The target is a bacterial thioredoxin.

Target sequence: MAIEMNIKELYEVGESFESCVGKGSKSERSRIPKNTSRINLNEDIINKIASYPNKVNILVSGEIWCPDFQLNVSVLKKFIDINDNFDISVITMARGKKFMSEALNIEKENFKGPTIAFLNEDFNVIGVFEERPQEVKIVDDFEEIKIDYYKGKYLLDTVNDYLNILNIK

Starting binder: SRIAEEQAKKGMALLLKHKEENDLDNITIKQFNPMHKDFKEENGKALEKRAKQRGISVKDQVLIIVITWVIDPDFTEKDLAEHFQ

Modelled complex:
Amino acid sequence: MAIEMNIKELYEVGESFESCVGKGSKSERSRIPKNTSRINLNEDIINKIASYPNKVNILVSGEIWCPDFQLNVSVLKKFIDINDNFDISVITMARGKKFMSEALNIEKENFKGPTIAFLNEDFNVIGVFEERPQEVKIVDDFEEIKIDYYKGKYLLDTVNDYLNILNIK
Amino acid sequence: SRIAEEQAKKGMALLLKHKEENDLDNITIKQFNPMHKDFKEENGKALEKRAKQRGISVKDQVLIIVITWVIDPDFTEKDLAEHFQ
């Protein structure tokens, strides 16, 4: 008998943003406000996020000590703060590899930290974001941009990828 | 412990590459470089234990430390030392 958890059950057992971030060391927690301060959304983008009409349940598999997770949840924090329709639940990478990978039909060895599922109010998948934005994924040699990426140079590319997943034009 | 020392050497090389380019005034090459001379067995074991607790390789644990040190001007020698004690 296989032990399975559907995506809704995974969302229900996850932690709040505050609980997940609060588990971090001082240096790990401090990355969130430092990253968010570098996300300079213009008014047009802010208005588009603020006017999004539907509930979005955001399931994240990841860990506060991971720099890719830190970048992604900093962007998600912006969305959540702008519009109450956005809500988040965070599960561990272990639970993500075991259960979220199967729910999303992702091979466990390819399961990225973080993996983010944007779910509608019925917990159907709107889209999935894996680790880094497309603009970063198409770079031939990530080593050439790695430090700039982790400093937050590409945070707006992550914003744009989330907007595209949500079909926000 | 040898694995941890090898990865620390790679981390040091990355720090040196980015020191001048990223204005790493708060990072002391002596603190990271003396890891080989002052790197006690307990320091290597602590690094390996932390990587195991997180479910990641020692290589990835070192990369996380080095990346944070390079990108965060408020990352101190005390923050660094916590990973090796």

Every structure and every effect on binding described here is a computational prediction, not a measurement.

## Trial 1: His18 and Asp72

Do His18→Ser and Asp72→Tyr leave the binder better or worse than the starting design? Far worse, by prediction. His18, in the binder's first helix, rests against target Ile147, while its loop residue Asp72 forms salt bridges with target Arg31 and Lys34. The variant has no reliable placement on the target. Serine has less reach and tyrosine has no negative charge, so either could be responsible.

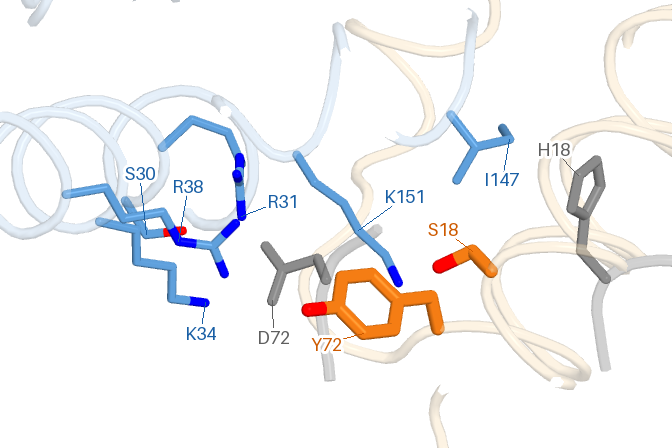
Asp72→Tyr and His18→Ser overlaid on the starting pose, with old side chains gray, new ones orange and target residues, including Arg31, Lys34 and Ile147, blue. These views use one predicted model apiece and draw its polar contacts as dashes; the text counts only contacts that most of the models share.

## Trial 2: His18 and Ile71

Is His18→Val with Ile71→Ala an upgrade? No, it is a large predicted downgrade, and the starting design remains the current lead. Ile71, in the binder's third helix, lies against target Arg31, Tyr150 and Lys151. The variant finds no convincing binding position. Alanine is probably too short to cover those side chains, though the loss of His18 may also count.

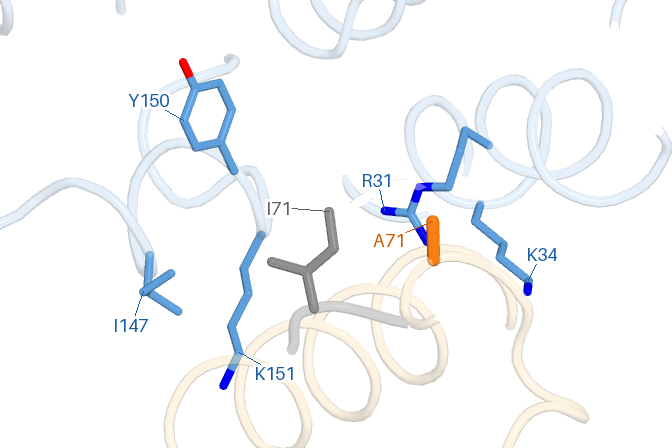
Ile71→Ala overlaid on the starting pose, near target Arg31, Tyr150 and Lys151.

## Trial 3: Asp72 and Asp74

Imagine the current lead with Asp72→Val and Asp74→Thr: how would its affinity compare? It is expected to be much lower. Both loop aspartates pair with target Lys34, and Asp72 also pairs with target Arg31. Neutral replacements cannot make salt bridges, which plausibly explains why the variant cannot be placed with any certainty.

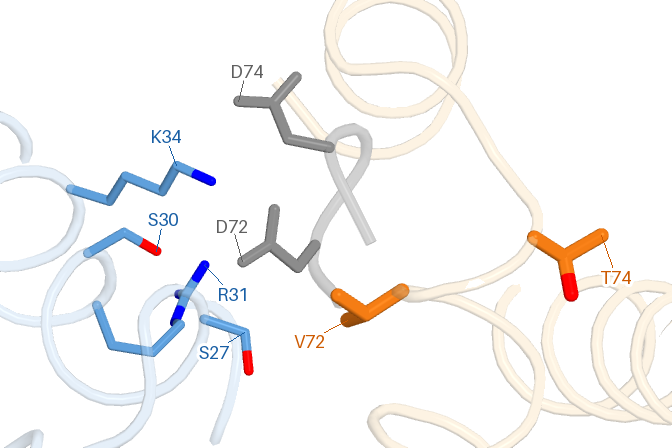
Asp72→Val and Asp74→Thr overlaid on the starting pose, near target Arg31 and Lys34.

## Trial 4: Arg54 and Asp74

Do Arg54→Ile and Asp74→Tyr compromise binding? Yes, severely, the prediction says. Arg54, in the binder's second helix, forms a salt bridge with target Glu28 and leans on target Trp65. Isoleucine gives up that charge, and tyrosine gives up the one facing target Lys34. No dependable complex emerges, perhaps because both pairings disappear at once.

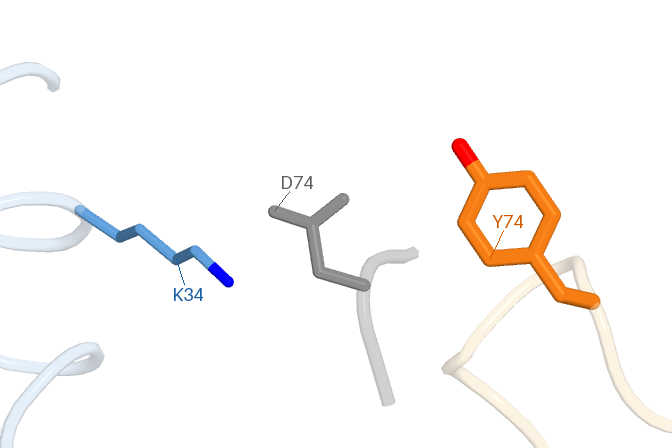
Asp74→Tyr overlaid on the starting pose, beside target Lys34.

## Trial 5: Pro34 and Asn43

Would Pro34→Ala and Asn43→Tyr hurt how the binder sticks? No, they are predicted to help greatly, and this variant becomes the current lead. Both positions are in the second helix, and neither holds a lasting target contact before or after. Yet the binder shifts: its Ile29 and Phe32 now meet target Ile147, Phe32 also reaches target Lys146, and its Val70 eases off Ile147.

The effect looks indirect. Alanine generally suits a helix better than proline and may help position the nearby hydrophobic residues, but Tyr43 could equally contribute.

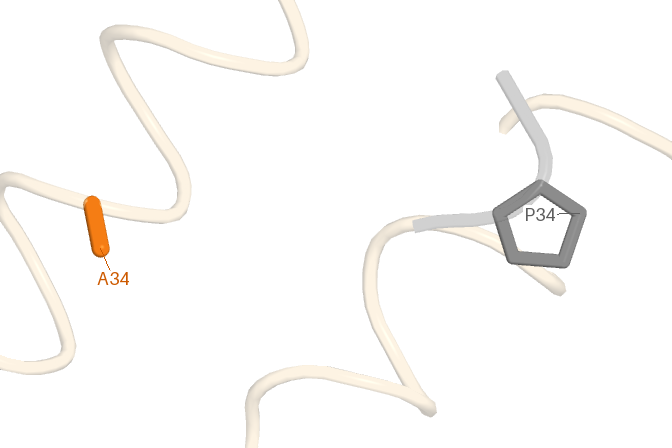
Pro34→Ala, with the old binder overlaid on the new pose and no target residue close enough to draw.

## Trial 6: Ile29 and Phe75

Is modelled binding better or worse with Ile29→Leu and Phe75→Gln? Much worse. Ile29, in the second helix, sits against target Glu143 and Ile147, whereas leucine only grazes Glu143 and Glu144. In the binder's loop, Gln75 trades phenylalanine's faint touch on target Ser27 for contact with target Lys26.

The binder moves and finds new contacts, but its Phe32 and Asn33 release target Lys146, and its Arg54 releases target Glu28. Isoleucine's branching may matter here as much as its hydrophobicity.

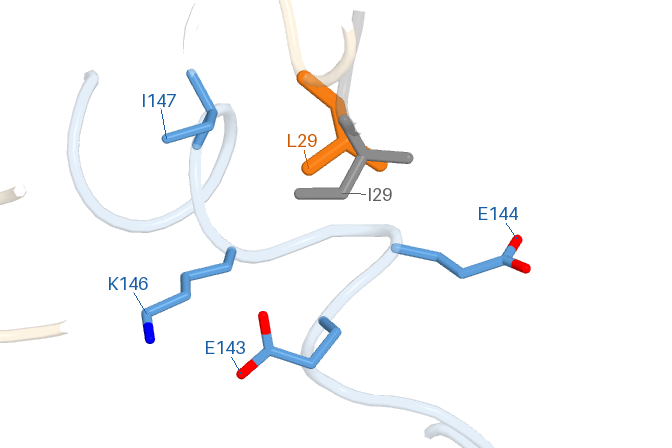
Ile29→Leu near target Glu143, Glu144, Lys146 and Ile147.

## Trial 7: Phe32 and Ile71

Is Phe32→Tyr with Ile71→Ala an upgrade on the current lead? No, it is computed to be a steep downgrade. In the second helix, Tyr32 keeps phenylalanine's contacts with target Lys146 and Ile147. Ala71, however, retains target Lys151 while losing Arg31 and Tyr150. The binder's Asn33 also loses its hydrogen bond to target Lys146. Shrinking position 71 is the more obvious suspect, although the tyrosine is not cleared.

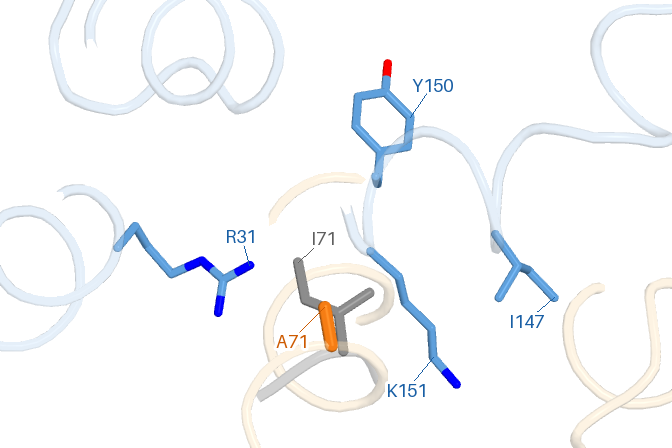
Ile71→Ala among target Arg31, Ile147, Tyr150 and Lys151.

## Trial 8: Ile56 and Asp79

How would affinity compare in a version carrying Ile56→Ala and Asp79→Leu? It is predicted to be lower. The binder's loop residue 56 still touches target Trp65, and Leu79, in the fourth helix, adds target Lys26 to its existing contact with Ser27. But the pose moves: binder Ser57 and Asp60 arrive at Trp65, while its Arg54, Ile67 and Ile71 leave target Trp65, Ile147 and Arg31, respectively. The new contacts apparently do not make up for the old.

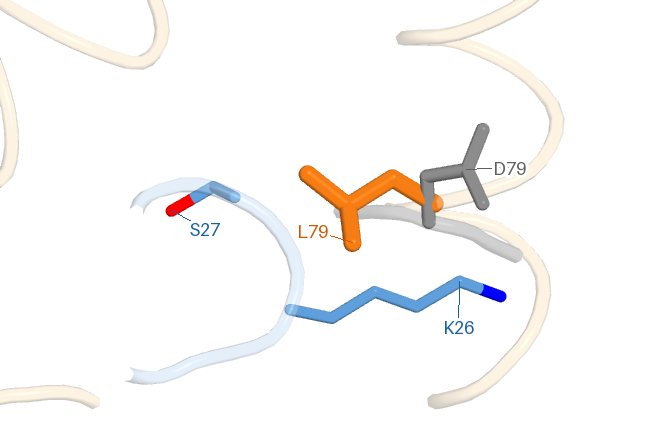
Asp79→Leu beside target Lys26 and Ser27, with the old binder overlaid on the new pose.

## Trial 9: Ile64 and Ile71

Is binding compromised by Ile64→Val and Ile71→Pro? Yes, badly, in the prediction. Both sit in the third helix, with Ile64 against target Trp65 and Pro67, and Ile71 against target Arg31, Tyr150 and Lys151. The variant has no trustworthy bound arrangement. Valine shortens one hydrophobic contact, while proline could both reduce the other and distort the helix.

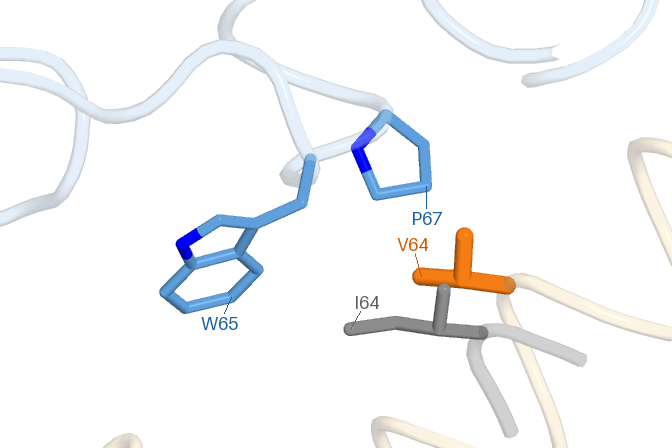
Ile64→Val overlaid on the earlier pose, near target Trp65 and Pro67.

## Trial 10: Glu21 and Thr76

Would Glu21→Lys and Thr76→Asp weaken the binder's hold? No, they are expected to strengthen it, and both carry forward into the current lead. Position 21, in the first helix, has no persistent target contact with either side chain. Loop residue Thr76 has none either, but Asp76 brushes target Lys26, and binder Asp79 gains a salt bridge to that lysine. Extra negative charge near Lys26 is a plausible explanation, though Lys21 may play a part.

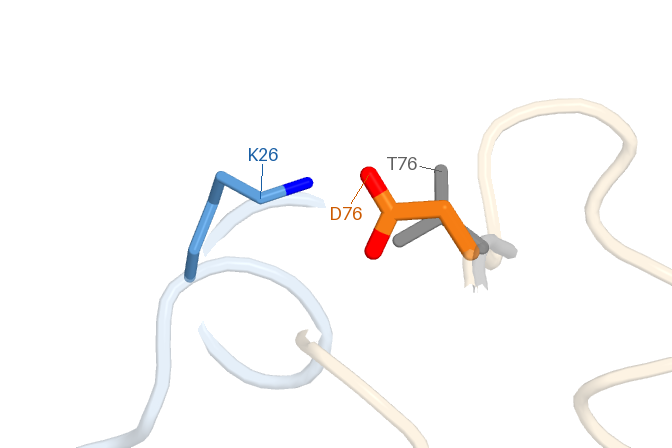
Thr76→Asp beside target Lys26.

## Trial 11: Glu5 and Leu16

Do Glu5→Lys and Leu16→Lys make for better or worse binding? Worse, as modelled. Neither first-helix position engages the target before or after, so the contacts do not explain the result. Added positive charge or a less stable binder fold might be involved.

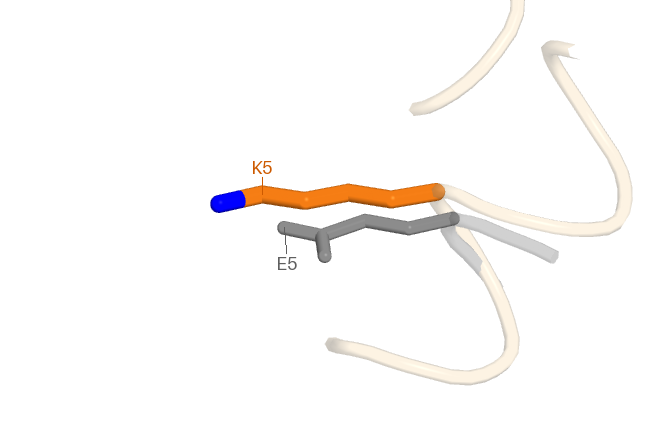
Glu5→Lys, with no target residue close enough to draw.

## Trial 12: Ile56 and Ile71

Do Ile56→Trp and Ile71→Glu amount to an upgrade? No, the predicted downgrade is large. Trp56 keeps target Trp65 and adds Pro67. Glu71 makes a salt bridge with target Arg38 and a backbone hydrogen bond with Lys34, but abandons Arg31, Tyr150 and Lys151. Binder Asp60 and Leu63 also displace Phe32 and Asn33 as partners of target Lys146. The new polar bonds seem a poor exchange for isoleucine's hydrophobic fit, though tryptophan's bulk could share the blame.

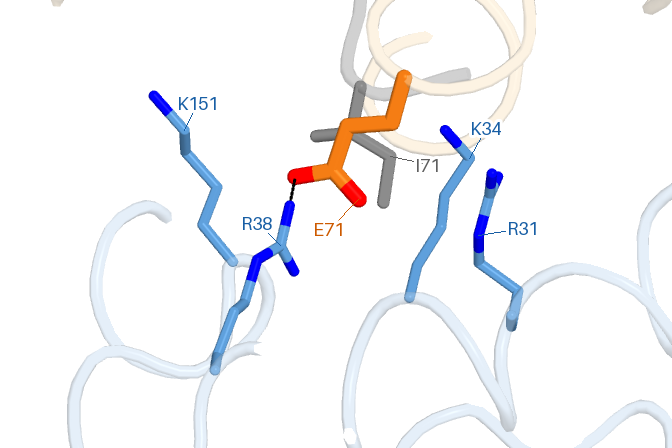
Ile71→Glu near target Arg31, Lys34, Arg38 and Lys151, with the old binder overlaid on the new pose.

## Trial 13: Ile67 and Val70

Picture the current lead with Ile67→Phe and Val70→Leu: where would its affinity stand? Far lower, by computation. In the third helix, Phe67 keeps target Ile147 and Tyr150 and adds Lys151, while Leu70 loses valine's light touch on Ile147. The binder shifts, gaining salt bridges elsewhere but pulling its Ile71 off target Tyr150 and its Phe32 and Asn33 off target Lys146. The larger side chains may crowd an already filled surface.

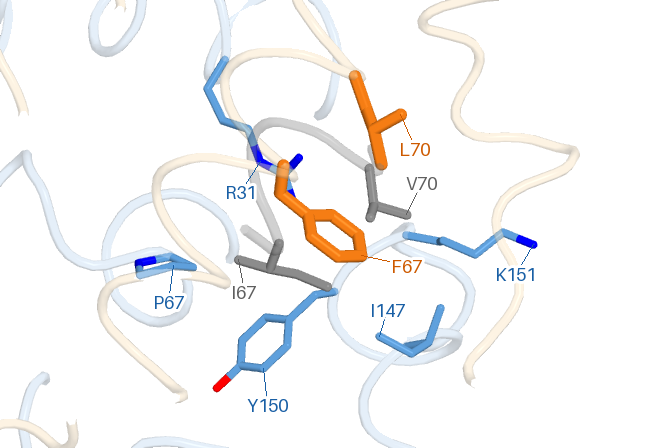
Ile67→Phe and Val70→Leu near target Ile147, Tyr150 and Lys151.

## Trial 14: Ile56 and Glu82

Do Ile56→Leu and Glu82→Lys undermine binding? Yes, heavily, according to the prediction. Leu56 still meets target Trp65. In the fourth helix, Glu82 only skims target Ser25, whereas Lys82 forms a salt bridge with target Glu28. Binder Arg54 loses its own bridge to Glu28, and binder Asp79 loses its bridge to target Lys26. The lysine may be competing for a partner that is already taken.

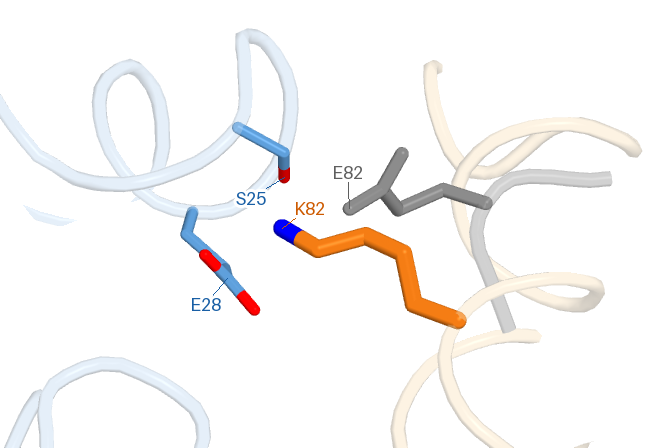
Glu82→Lys near target Ser25 and Glu28.

## Trial 15: Leu24 and Asp72

Would Leu24→Phe and Asp72→Arg hurt the interaction? Yes, they are predicted to hurt a great deal. The binder's loop residue 24 goes from grazing target Lys151 to making a backbone hydrogen bond with it. Arg72 hydrogen-bonds to target Ser30 but forfeits the salt bridges with Arg31 and Lys34. Binder Ile67 and Ile71 also slip off target Ile147 and Tyr150, respectively. A positive side chain is probably a poor match for this positive patch.

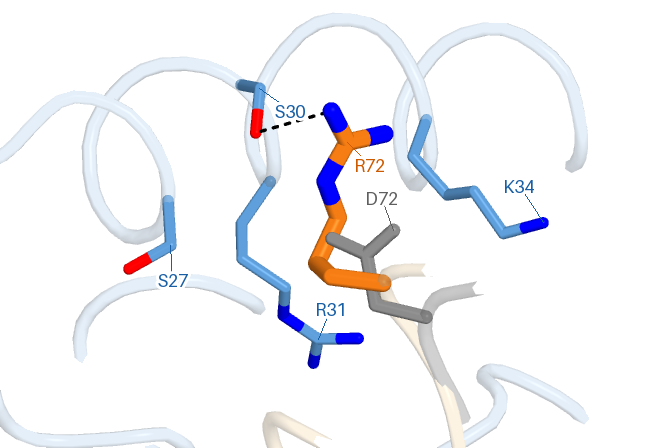
Asp72→Arg near target Ser30, Arg31 and Lys34.

## Trial 16: Leu24 and Asp76

Does the binder fare better or worse with Leu24→Phe and Asp76→Glu? Its computed binding is far worse. Phe24 only grazes target Lys151, as leucine does. Glu76 keeps the negative charge but loses the light contact with target Lys26. Binder Asp79 no longer pairs with that lysine, and binder Asn33 lets go of target Lys146. Side-chain length may matter at 76, but Phe24 appears in both this and the previous setback.

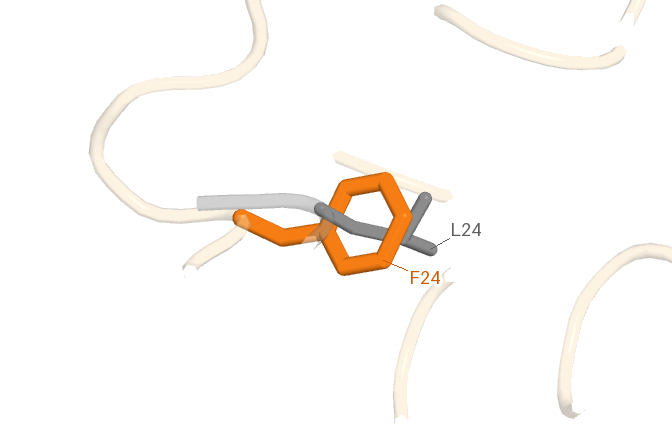
Leu24→Phe, with no target residue close enough to draw.

## Trial 17: Arg54 and Asp72

Is Arg54→Met with Asp72→Lys a step up? No, it is modelled as a long step down. Methionine cannot reproduce arginine's salt bridge with target Glu28, and lysine puts a positive charge where aspartate faced target Arg31 and Lys34. The variant settles into no credible pose, consistent with losing charge complementarity at both sites.

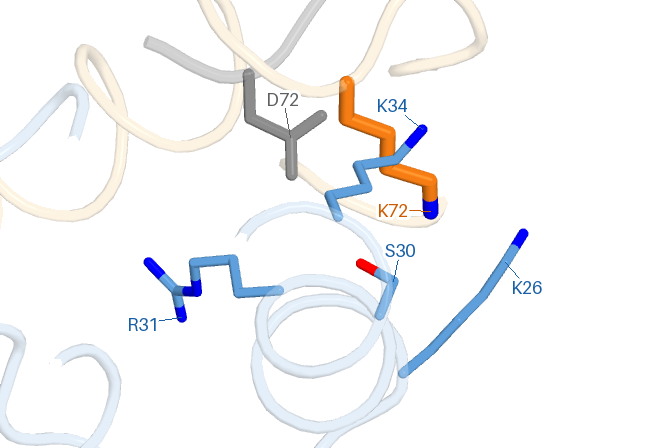
Asp72→Lys overlaid on the earlier pose, near target Arg31 and Lys34.

## Trial 18: Phe75 and Glu82

Suppose the current lead carried Phe75→Val and Glu82→Ile: how would its affinity compare? It is expected to be much lower. Both positions stay marginal, with Val75 skimming target Ser27 and Ile82 skimming target Ser25 and Glu28. Elsewhere, binder Asn33 loses its hydrogen bond to target Lys146, and binder Arg54 its salt bridge with target Glu28. The changed residues' own contacts do not explain so large a drop, though they may support the binder's shape.

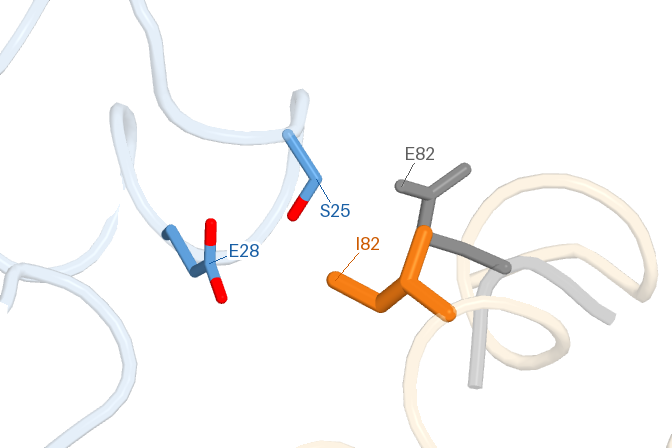
Glu82→Ile near target Ser25 and Glu28.

## What this target wants from a binder

The best design overall comes from trial 10 and carries Glu21→Lys, Pro34→Ala, Asn43→Tyr and Thr76→Asp. It is predicted to bind far better than the starting design, with a confidently modelled interface.

Final binder: SRIAEEQAKKGMALLLKHKEKNDLDNITIKQFNAMHKDFKEEYGKALEKRAKQRGISVKDQVLIIVITWVIDPDFDEKDLAEHFQ

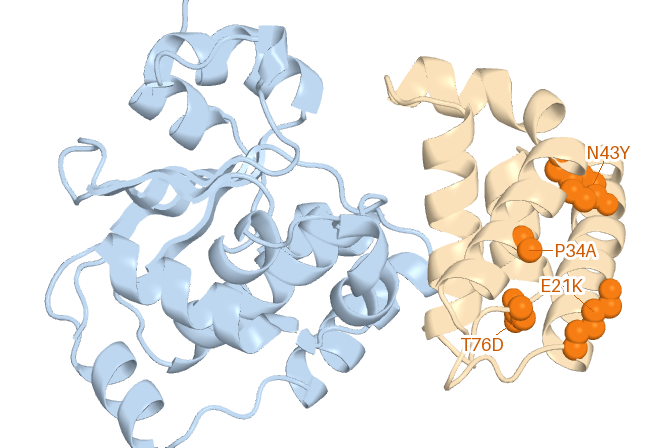
The final complex, with the target pale blue, the binder pale orange and side chains that differ from the start as orange spheres.

Because every trial pairs changes, the preferences at individual positions are inferences. The predictions favor a closely fitted hydrophobic surface. The binder's Ile27, Ile29, Phe32 and Ile67 gather around target Ile147, its Ile71 covers target Arg31, Tyr150 and Lys151, and its Ile56 and Ile64 meet target Trp65. Hydrogen bonds from binder Asn33 to target Lys146, and through the backbone from binder Asp25 to target Lys151, complete the fit.

They also favor matched charges: aspartates at binder positions 72 and 74 for the target's Arg31 and Lys34 patch, aspartates at 76 and 79 near target Lys26, and arginine at binder position 54 for target Glu28.

The changes to avoid, by these predictions, are neutralizing or reversing those charges, replacing Ile71 with a small or charged residue, and resizing or reshaping the other interface isoleucines. New contacts that cost established ones tend to score poorly. The favored changes all lie at positions that began with no lasting target contact, and they appear to work by helping neighboring residues engage.